Researcher: The target is a bacterial phasin domain-containing protein: MAFEINEVVAQMLGAVKTSVKDDWKLVKETAGTFLQTRKDRLDLLASLRINNEISQKFFLKRMEDEKKIFESELHAVAILTKAAAQRAANAALDVLSKSVSALIP

The starting nanobody, numbered sequentially along its chain, is: EVQLLESGGGEVQPGGSLRLSCAASGFTFSKYHMSWYRQAPGKQREWVSTILINFPALYAESVKGRFTISRDNAKNTLYLQMSSLRAEDTAVYYCARITLGSSYSPNRLDYDVWGQGTLVTVKP

Folding the sequences together gives this model.
Amino acid sequence: MAFEINEVVAQMLGAVKTSVKDDWKLVKETAGTFLQTRKDRLDLLASLRINNEISQKFFLKRMEDEKKIFESELHAVAILTKAAAQRAANAALDVLSKSVSALIP
Amino acid sequence: EVQLLESGGGEVQPGGSLRLSCAASGFTFSKYHMSWYRQAPGKQREWVSTILINFPALYAESVKGRFTISRDNAKNTLYLQMSSLRAEDTAVYYCARITLGSSYSPNRLDYDVWGQGTLVTVKP
Repeated sequence: MAFEINEVVAQMLGAVKTSVKDDWKLVKETAGTFLQTRKDRLDLLASLRINNEISQKFFLKRMEDEKKIFESELHAVAILTKAAAQRAANAALDVLSKSVSALIP
Repeated sequence: EVQLLESGGGEVQPGGSLRLSCAASGFTFSKYHMSWYRQAPGKQREWVSTILINFPALYAESVKGRFTISRDNAKNTLYLQMSSLRAEDTAVYYCARITLGSSYSPNRLDYDVWGQGTLVTVKP
């Protein structure tokens, strides 16, 4: 029952792949770069929440910020519709939120 | 040798202001995320603020709006500007360098270097 950011990022990429199906090759680099570039921020937010240093409300608000940024990145560089980009971004960040929630009583 | 040295603590009246400094040496300061923590007598060490490279800083809810973390990479110095100080802010304040990647640490954020601390006392 441990949180490891590199494993979670791999799962987040897997969630994007599942969500976008045949479009994966079009978005793979963008998704990978986004998650790698923001890895430290995601790890910090997750760690602060797991250590009870920030509230659930604050954490979820920051996750919504990341979802919107990721959606925008996916929509801008691929032929995905806005709805498809939103679904993929949500699927990825929900992996992080669920992994964090599993470690909070 | 990697070192962090806090300064700027002292006694202040309620509502007053102080600026803490954390002088860093022995590493490429600009490449590291940095945090401030504090510890009141008889209490657990408490997270105060973190400054990330290329992202907005984060603050504990108890200090948000009153404290500002900043850094000067040319001077290898981390700062904490404290205003509207209250009695509950009385503590020893520590700066720390973040090392990420350990999921098994008691604190998920690994801090591999800590300063010795600087005492802030807010008079009753």

Modeller: All structures and binding effects discussed here are computed predictions rather than measurements.

Researcher: What does Ser105Thr, in the binder's CDR3, do?

Modeller: It leaves predicted binding about the same, so the parent sequence, meaning the best design so far, stays. Threonine keeps the hydroxyl and adds a methyl group, but neither version has a reliable placement on the target from which to read contacts.

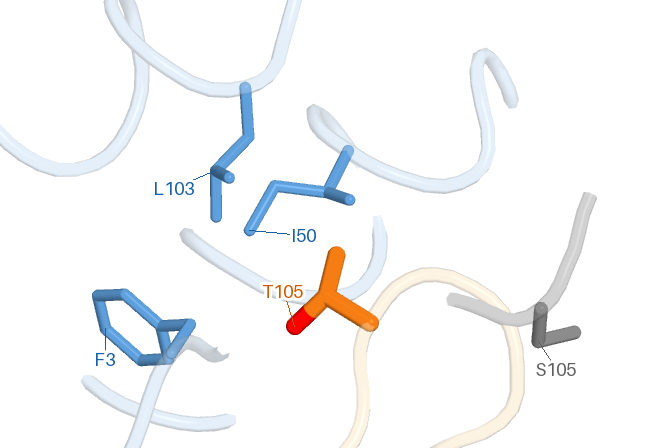
Ser105Thr is shown with the old side chain in gray, the new in orange, and target Phe3, Ile50 and Leu103 in blue. Each close-up shows one of several predicted models, with close polar atoms joined by dashes; a bond that most other predictions lack is treated as absent in the text.

Researcher: What about Leu52Glu with Pro56Tyr, in CDR2?

Modeller: The pair is predicted to weaken binding and is dropped. It adds a negative charge and swaps a rigid proline for an aromatic residue. With the pose uncertain and the mutations combined, neither can be blamed alone.

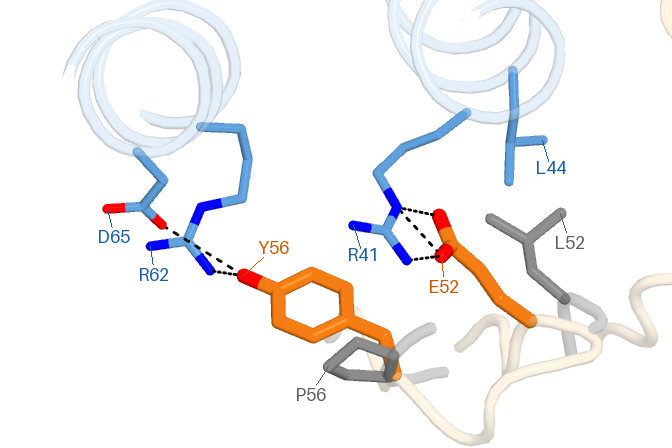
Leu52Glu and Pro56Tyr appear with target Arg41, Leu44, Arg62 and Asp65.

Researcher: And Leu58Arg, also in CDR2?

Modeller: Weaker binding is predicted, so leucine stays. The position may prefer a hydrophobic side chain to a charged one, though there is no dependable structure to confirm it.

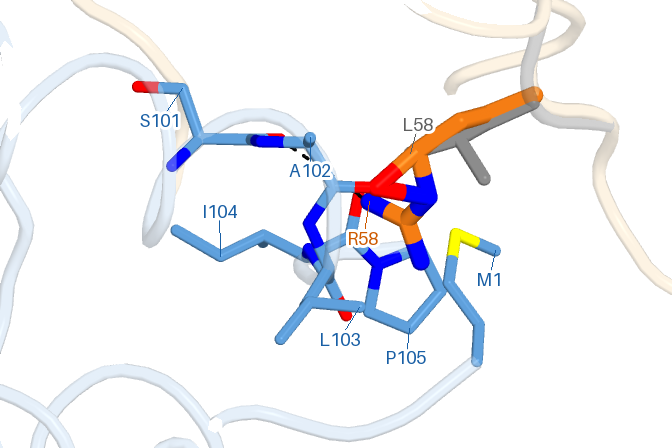
Leu58Arg is shown with target Met1 and Ser101 through Pro105.

Researcher: How does Leu52Ser fare with Arg108Asn in CDR3?

Modeller: This candidate is predicted to weaken binding and is set aside. It gives up both hydrophobic bulk and a positive charge, and with the pose in doubt, either loss could matter.

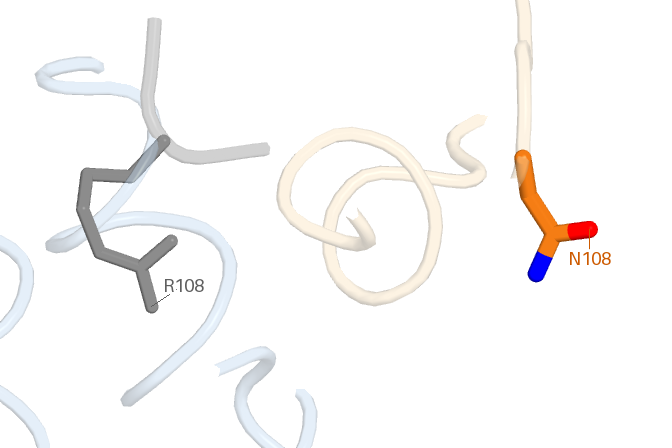
Arg108Asn is shown with no target residue close enough to draw.

Researcher: Suppose those positions take Leu52Val and Arg108Tyr instead?

Modeller: Predicted binding again weakens, and the parent sequence stands. Valine is shorter but still hydrophobic, so preserving that character at 52 is not enough in this pairing. The pose remains unresolved.

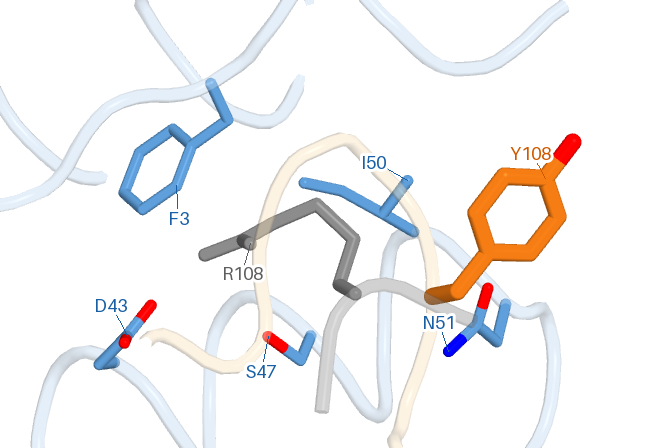
Arg108Tyr appears with target Phe3, Asp43, Ser47, Ile50 and Asn51.

Researcher: What happens with Thr50Ala in CDR2?

Modeller: Predicted binding is essentially unchanged, and threonine is retained. Its hydroxyl and branching seem to matter little in this poorly defined complex.

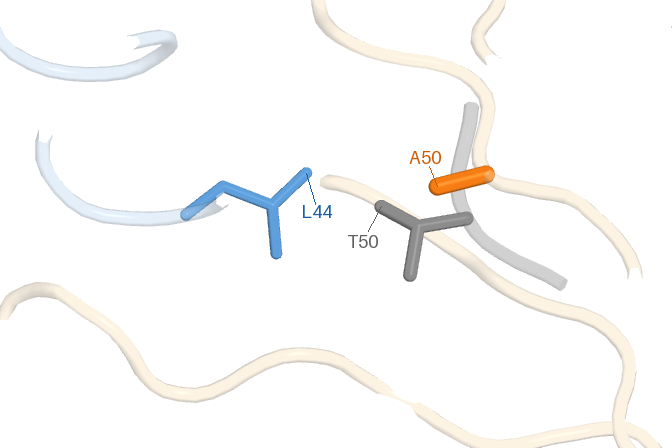
Thr50Ala is shown with target Leu44.

Researcher: What about Gly101Arg and Ser103Thr in CDR3?

Modeller: Together they are predicted to weaken binding, so neither is kept. Replacing glycine and adding a branched side chain could restrict the loop's shape, but no trustworthy contacts test that idea.

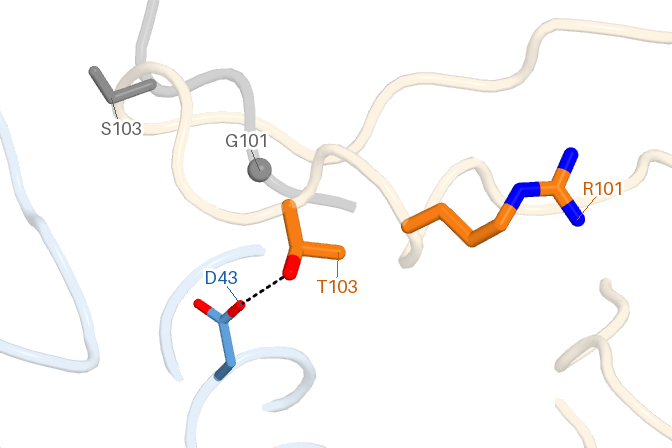
Gly101Arg and Ser103Thr appear with target Asp43.

Researcher: And Arg108Ser by itself?

Modeller: It is predicted to weaken binding, so arginine stays. This isolates position 108 and suggests that losing arginine may also contribute in the asparagine and tyrosine candidates. Whether charge or length matters is unclear.

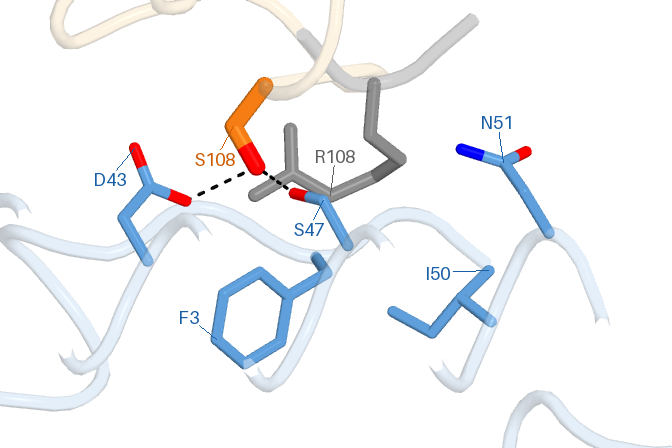
Arg108Ser is shown with target Phe3, Asp43, Ser47, Ile50 and Asn51.

Researcher: How about Leu58Tyr in CDR2 with Leu109Thr in CDR3?

Modeller: The prediction is weaker binding, and both leucines remain. Each replacement adds a hydroxyl and changes the side chain's shape, but the complex is too uncertain to locate the cost.

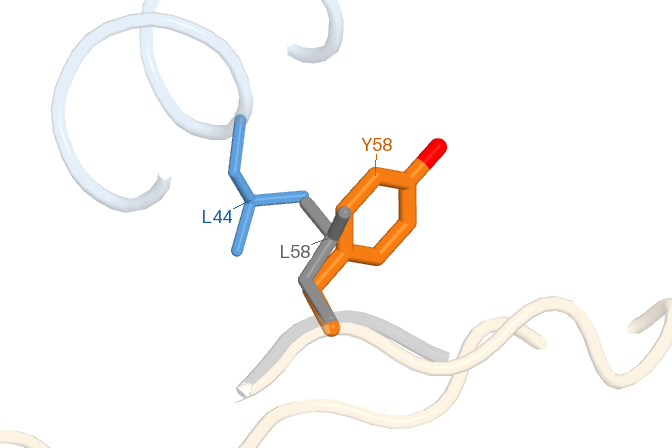
Leu58Tyr appears with target Leu44.

Researcher: What do Tyr104Ile and Leu109Gly do within CDR3?

Modeller: They are predicted to weaken binding and are discarded. The loop loses an aromatic ring and a leucine side chain, and their effects cannot be separated here.

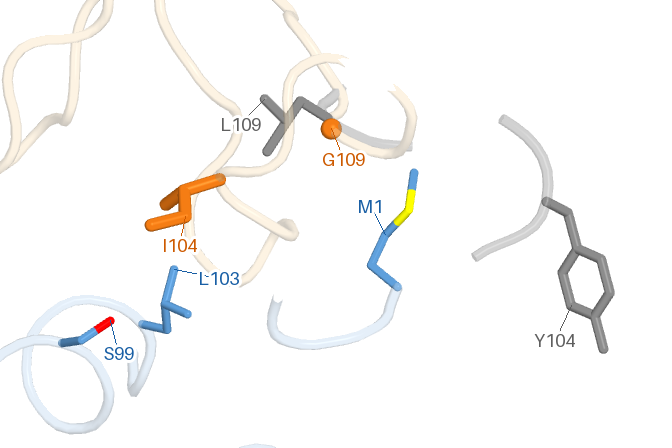
Tyr104Ile and Leu109Gly are shown with target Met1, Ser99 and Leu103.

Researcher: And Tyr104Ser with Asn107Gly?

Modeller: Binding is expected to weaken, leaving the parent sequence as it is. Both CDR3 residues shrink, and there is still no settled pose to explain the result.

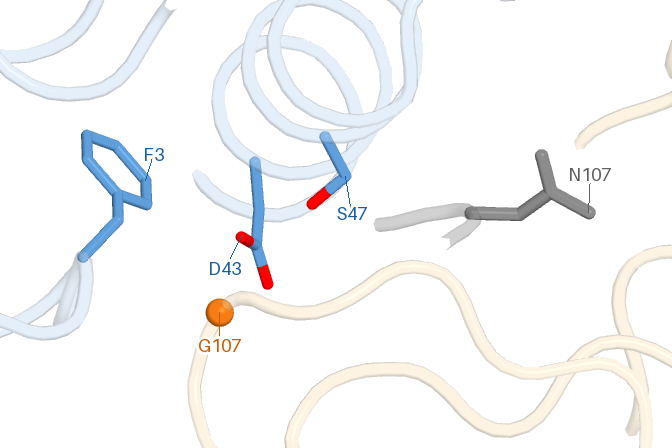
Asn107Gly appears with target Phe3, Asp43 and Ser47.

Researcher: What does His33Arg do in CDR1?

Modeller: It is predicted to weaken binding, so histidine is kept. A long, charged side chain may fit less well than the compact ring, although no reliable contacts show why.

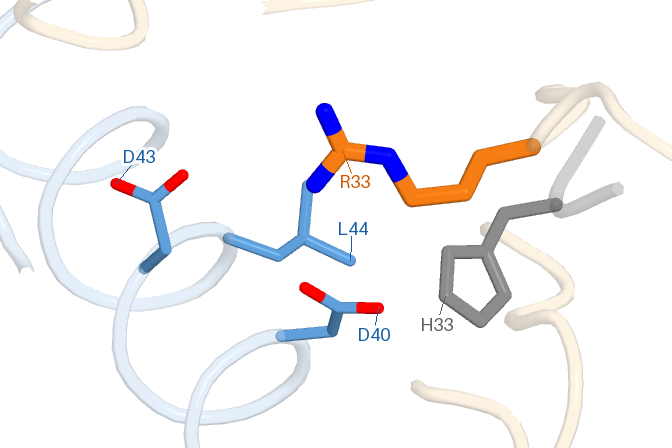
His33Arg is shown with target Asp40, Asp43 and Leu44.

Researcher: What about Ser103Lys with Asn107Gly, back in CDR3?

Modeller: This pair is predicted to strengthen binding, and the candidate becomes the parent sequence. A credible pose now emerges, in which the backbone of binder Gly107 hydrogen-bonds to the backbone of target Phe3 and to target Asn51. Binder Lys103 makes no consistent contact.

Glycine may let the loop bend so that its backbone reaches these partners. However, the same mutation alongside Tyr104Ser gives weaker predicted binding, so context matters and the credit belongs to the pair.

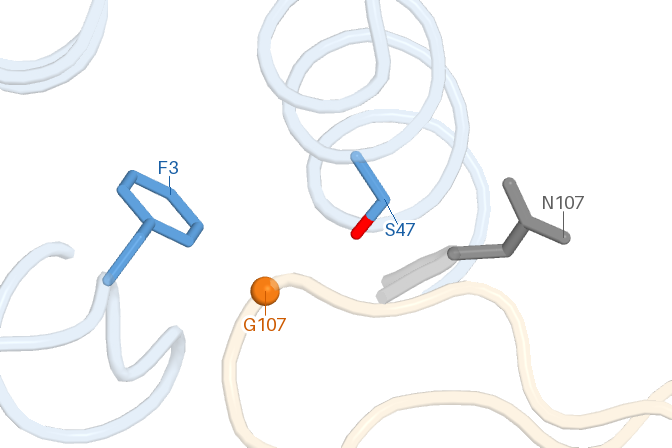
Asn107Gly appears with target Phe3 and Ser47.

Researcher: And Pro56Tyr on its own?

Modeller: It is predicted to strengthen binding greatly and is carried forward. Binder Pro56 makes a backbone hydrogen bond to target Arg41, whereas tyrosine packs against that helical residue. A broad aromatic ring suits arginine's long chain and flat, charged end.

Other contacts rearrange too. Binder Leu52 gains packing against target Asp40, and binder Leu100 against Asp43. Binder His33 and Trp47 lose hydrogen bonds to target Asp40 and Glu53, respectively, and binder Phe55 leaves target Thr37. The benefit may therefore include a better overall fit.

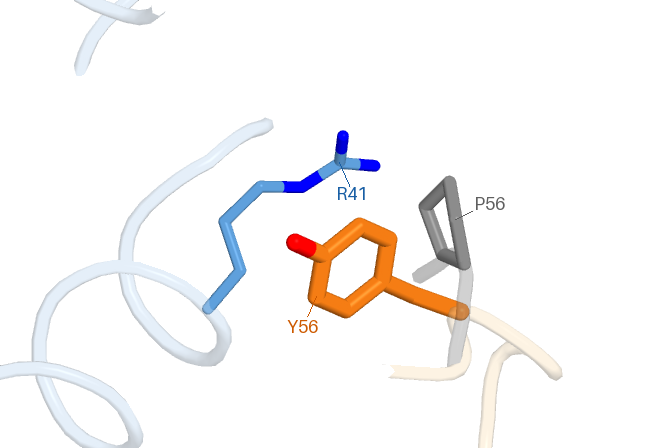
Pro56Tyr is shown with target Arg41.

Researcher: How do Leu52Ile and Gly107Ala fare?

Modeller: Much weaker binding is predicted, and both are rejected. Binder Ile52 keeps leucine's contacts with target Asp40 and Arg41 and adds Leu44. Binder Ala107, though, loses the backbone hydrogen bond to target Phe3 and only grazes Asn51. Its methyl group may disfavor a bend that glycine allows, but isoleucine's different branching could also carry a cost.

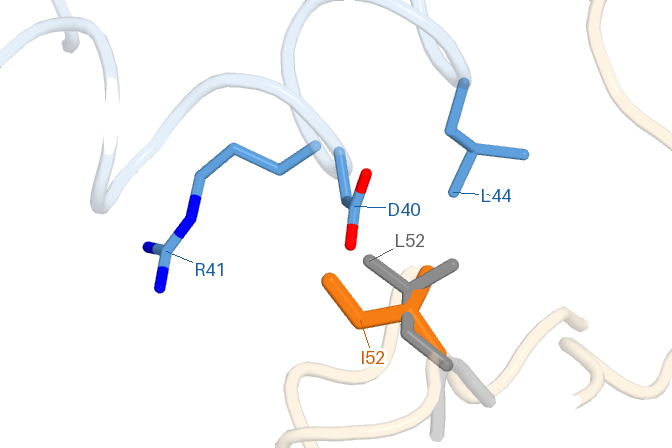
Leu52Ile appears with target Asp40, Arg41 and Leu44.

Researcher: What about Tyr56Ser with Leu109Gly?

Modeller: The combination is predicted to weaken binding, so the parent sequence stands. Binder Ser56 hardly reaches target Arg41, where the tyrosine rests. Binder Leu109 lies against target Ser47 and Leu48, while glycine merely brushes Asn51.

The pose shifts and binder Gly107 loses its bond to target Phe3. New contacts, including binder Lys103 with target Ala2 and binder Tyr104 with target Phe3, apparently do not compensate.

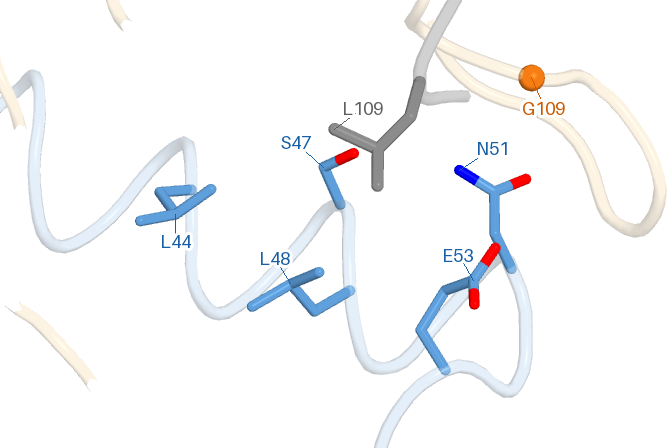
Leu109Gly is shown with target Leu44, Ser47, Leu48, Asn51 and Glu53.

Researcher: And Tyr104Ile with Asp110Ile, both in CDR3?

Modeller: These are predicted to strengthen binding, giving a new parent sequence. Neither old residue touches the target consistently. Binder Ile104 now forms a backbone hydrogen bond with the backbone of target Phe3 and packs against Ile50, while binder Ile110 rests on target Ser47.

As the pose moves, these residues take over the Phe3 and Ser47 contacts from binder Gly107 and Leu109. Binder Trp47 and Gly101 gain backbone hydrogen bonds to target Glu53 and Asp43, respectively, and binder Lys103 meets target Glu4. Compact hydrophobic side chains may seat the loop better against the helix, but neither mutation is isolated, and the earlier candidate containing Tyr104Ile is predicted to bind more weakly.

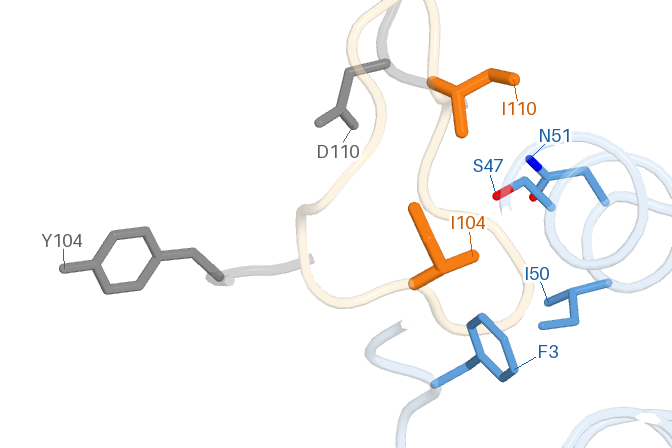
Tyr104Ile and Asp110Ile appear with target Phe3, Ser47, Ile50 and Asn51.

Researcher: What happens with Leu52Glu and Lys103Phe?

Modeller: Predicted binding weakens, and neither is adopted. Binder Glu52 forms a salt bridge with target Arg41 but loses leucine's packing against Asp40, whose negative charge may repel it. Binder Phe103 keeps the contact with target Glu4 and adds Ala2.

Meanwhile, binder Leu58 trades target Leu44 and Leu45 for Phe58, and binder Leu100 also leaves Leu44. That lost hydrophobic packing plausibly outweighs the salt bridge, though either mutation could be responsible.

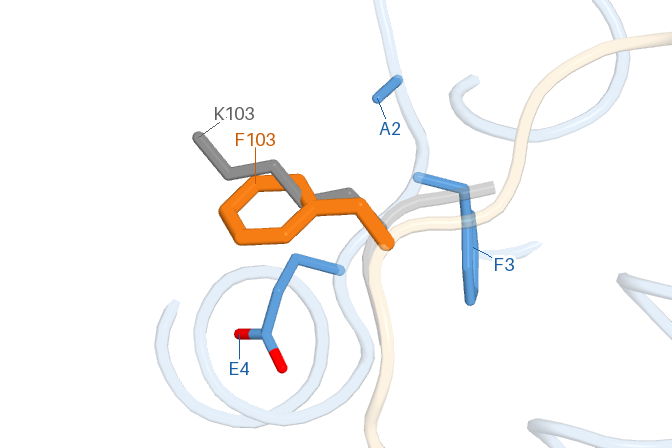
Lys103Phe is shown with target Ala2, Phe3 and Glu4.

Researcher: How about Tyr59Phe in CDR2 with Tyr111Met in CDR3?

Modeller: They are predicted to weaken binding, so both tyrosines stay. Binder position 59 only skims target Phe58 either way, and position 111 has no lasting contact in either form. Binder Trp47 loses its backbone hydrogen bond to target Glu53, suggesting an indirect effect, but the mutated residues' own contacts do not explain the result.

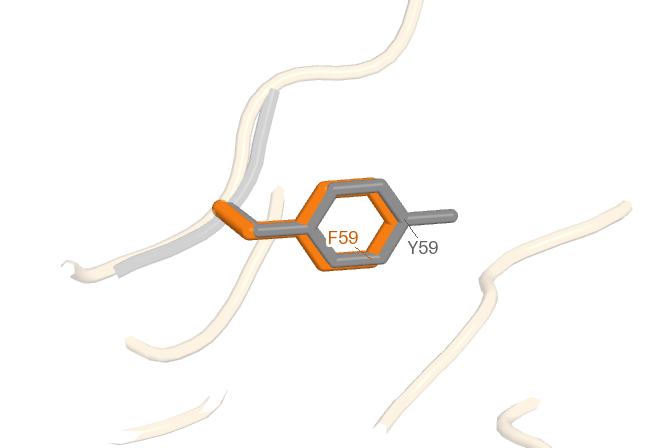
Tyr59Phe appears with no target residue near enough to draw.

Researcher: Which design is best overall?

Modeller: The one carrying Pro56Tyr, Ser103Lys, Tyr104Ile, Asn107Gly and Asp110Ile. It has a confidently modelled interface and is predicted to bind far more strongly than the starting nanobody. Its sequence is: EVQLLESGGGEVQPGGSLRLSCAASGFTFSKYHMSWYRQAPGKQREWVSTILINFYALYAESVKGRFTISRDNAKNTLYLQMSSLRAEDTAVYYCARITLGSKISPGRLIYDVWGQGTLVTVKP

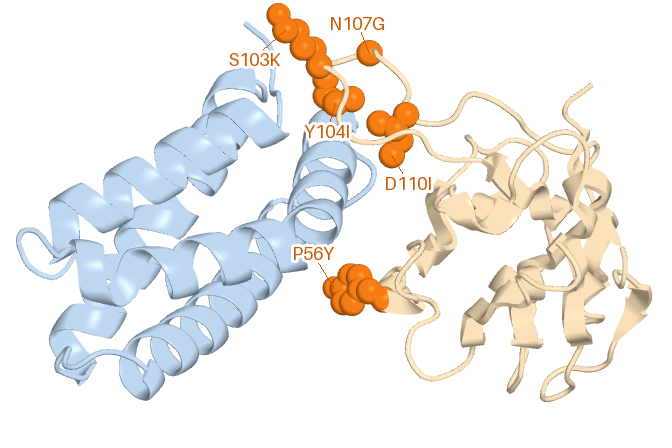
The final complex shows the target in pale blue and the binder in pale orange, with side chains that differ from the start as orange spheres.

Researcher: So what does this target want from a binder?

Modeller: The predictions favor largely hydrophobic packing along the target's helical surface from Asp40 to Asn51. In the binder's CDR2, that means tyrosine at 56 against target Arg41, the clearest single gain, with leucine at 52 against Asp40 and Arg41, and leucine at 58 against Leu44 and Leu45. Binder His33, Leu100 and framework Trp47 extend this surface.

In CDR3, they favor a loop whose backbone can hydrogen-bond to target Phe3, Asp43 and Asn51, here through binder Ile104, Gly101 and Arg108. Binder Lys103 with Gly107, and Ile104 with Ile110, are supported as pairs.

They disfavor arginine at binder positions 33 and 58 and serine at 108. On the less direct evidence of paired mutations, they also argue against replacing binder Leu52 or Gly107, shrinking Leu109, or accepting a salt bridge at the expense of packing around target Leu44.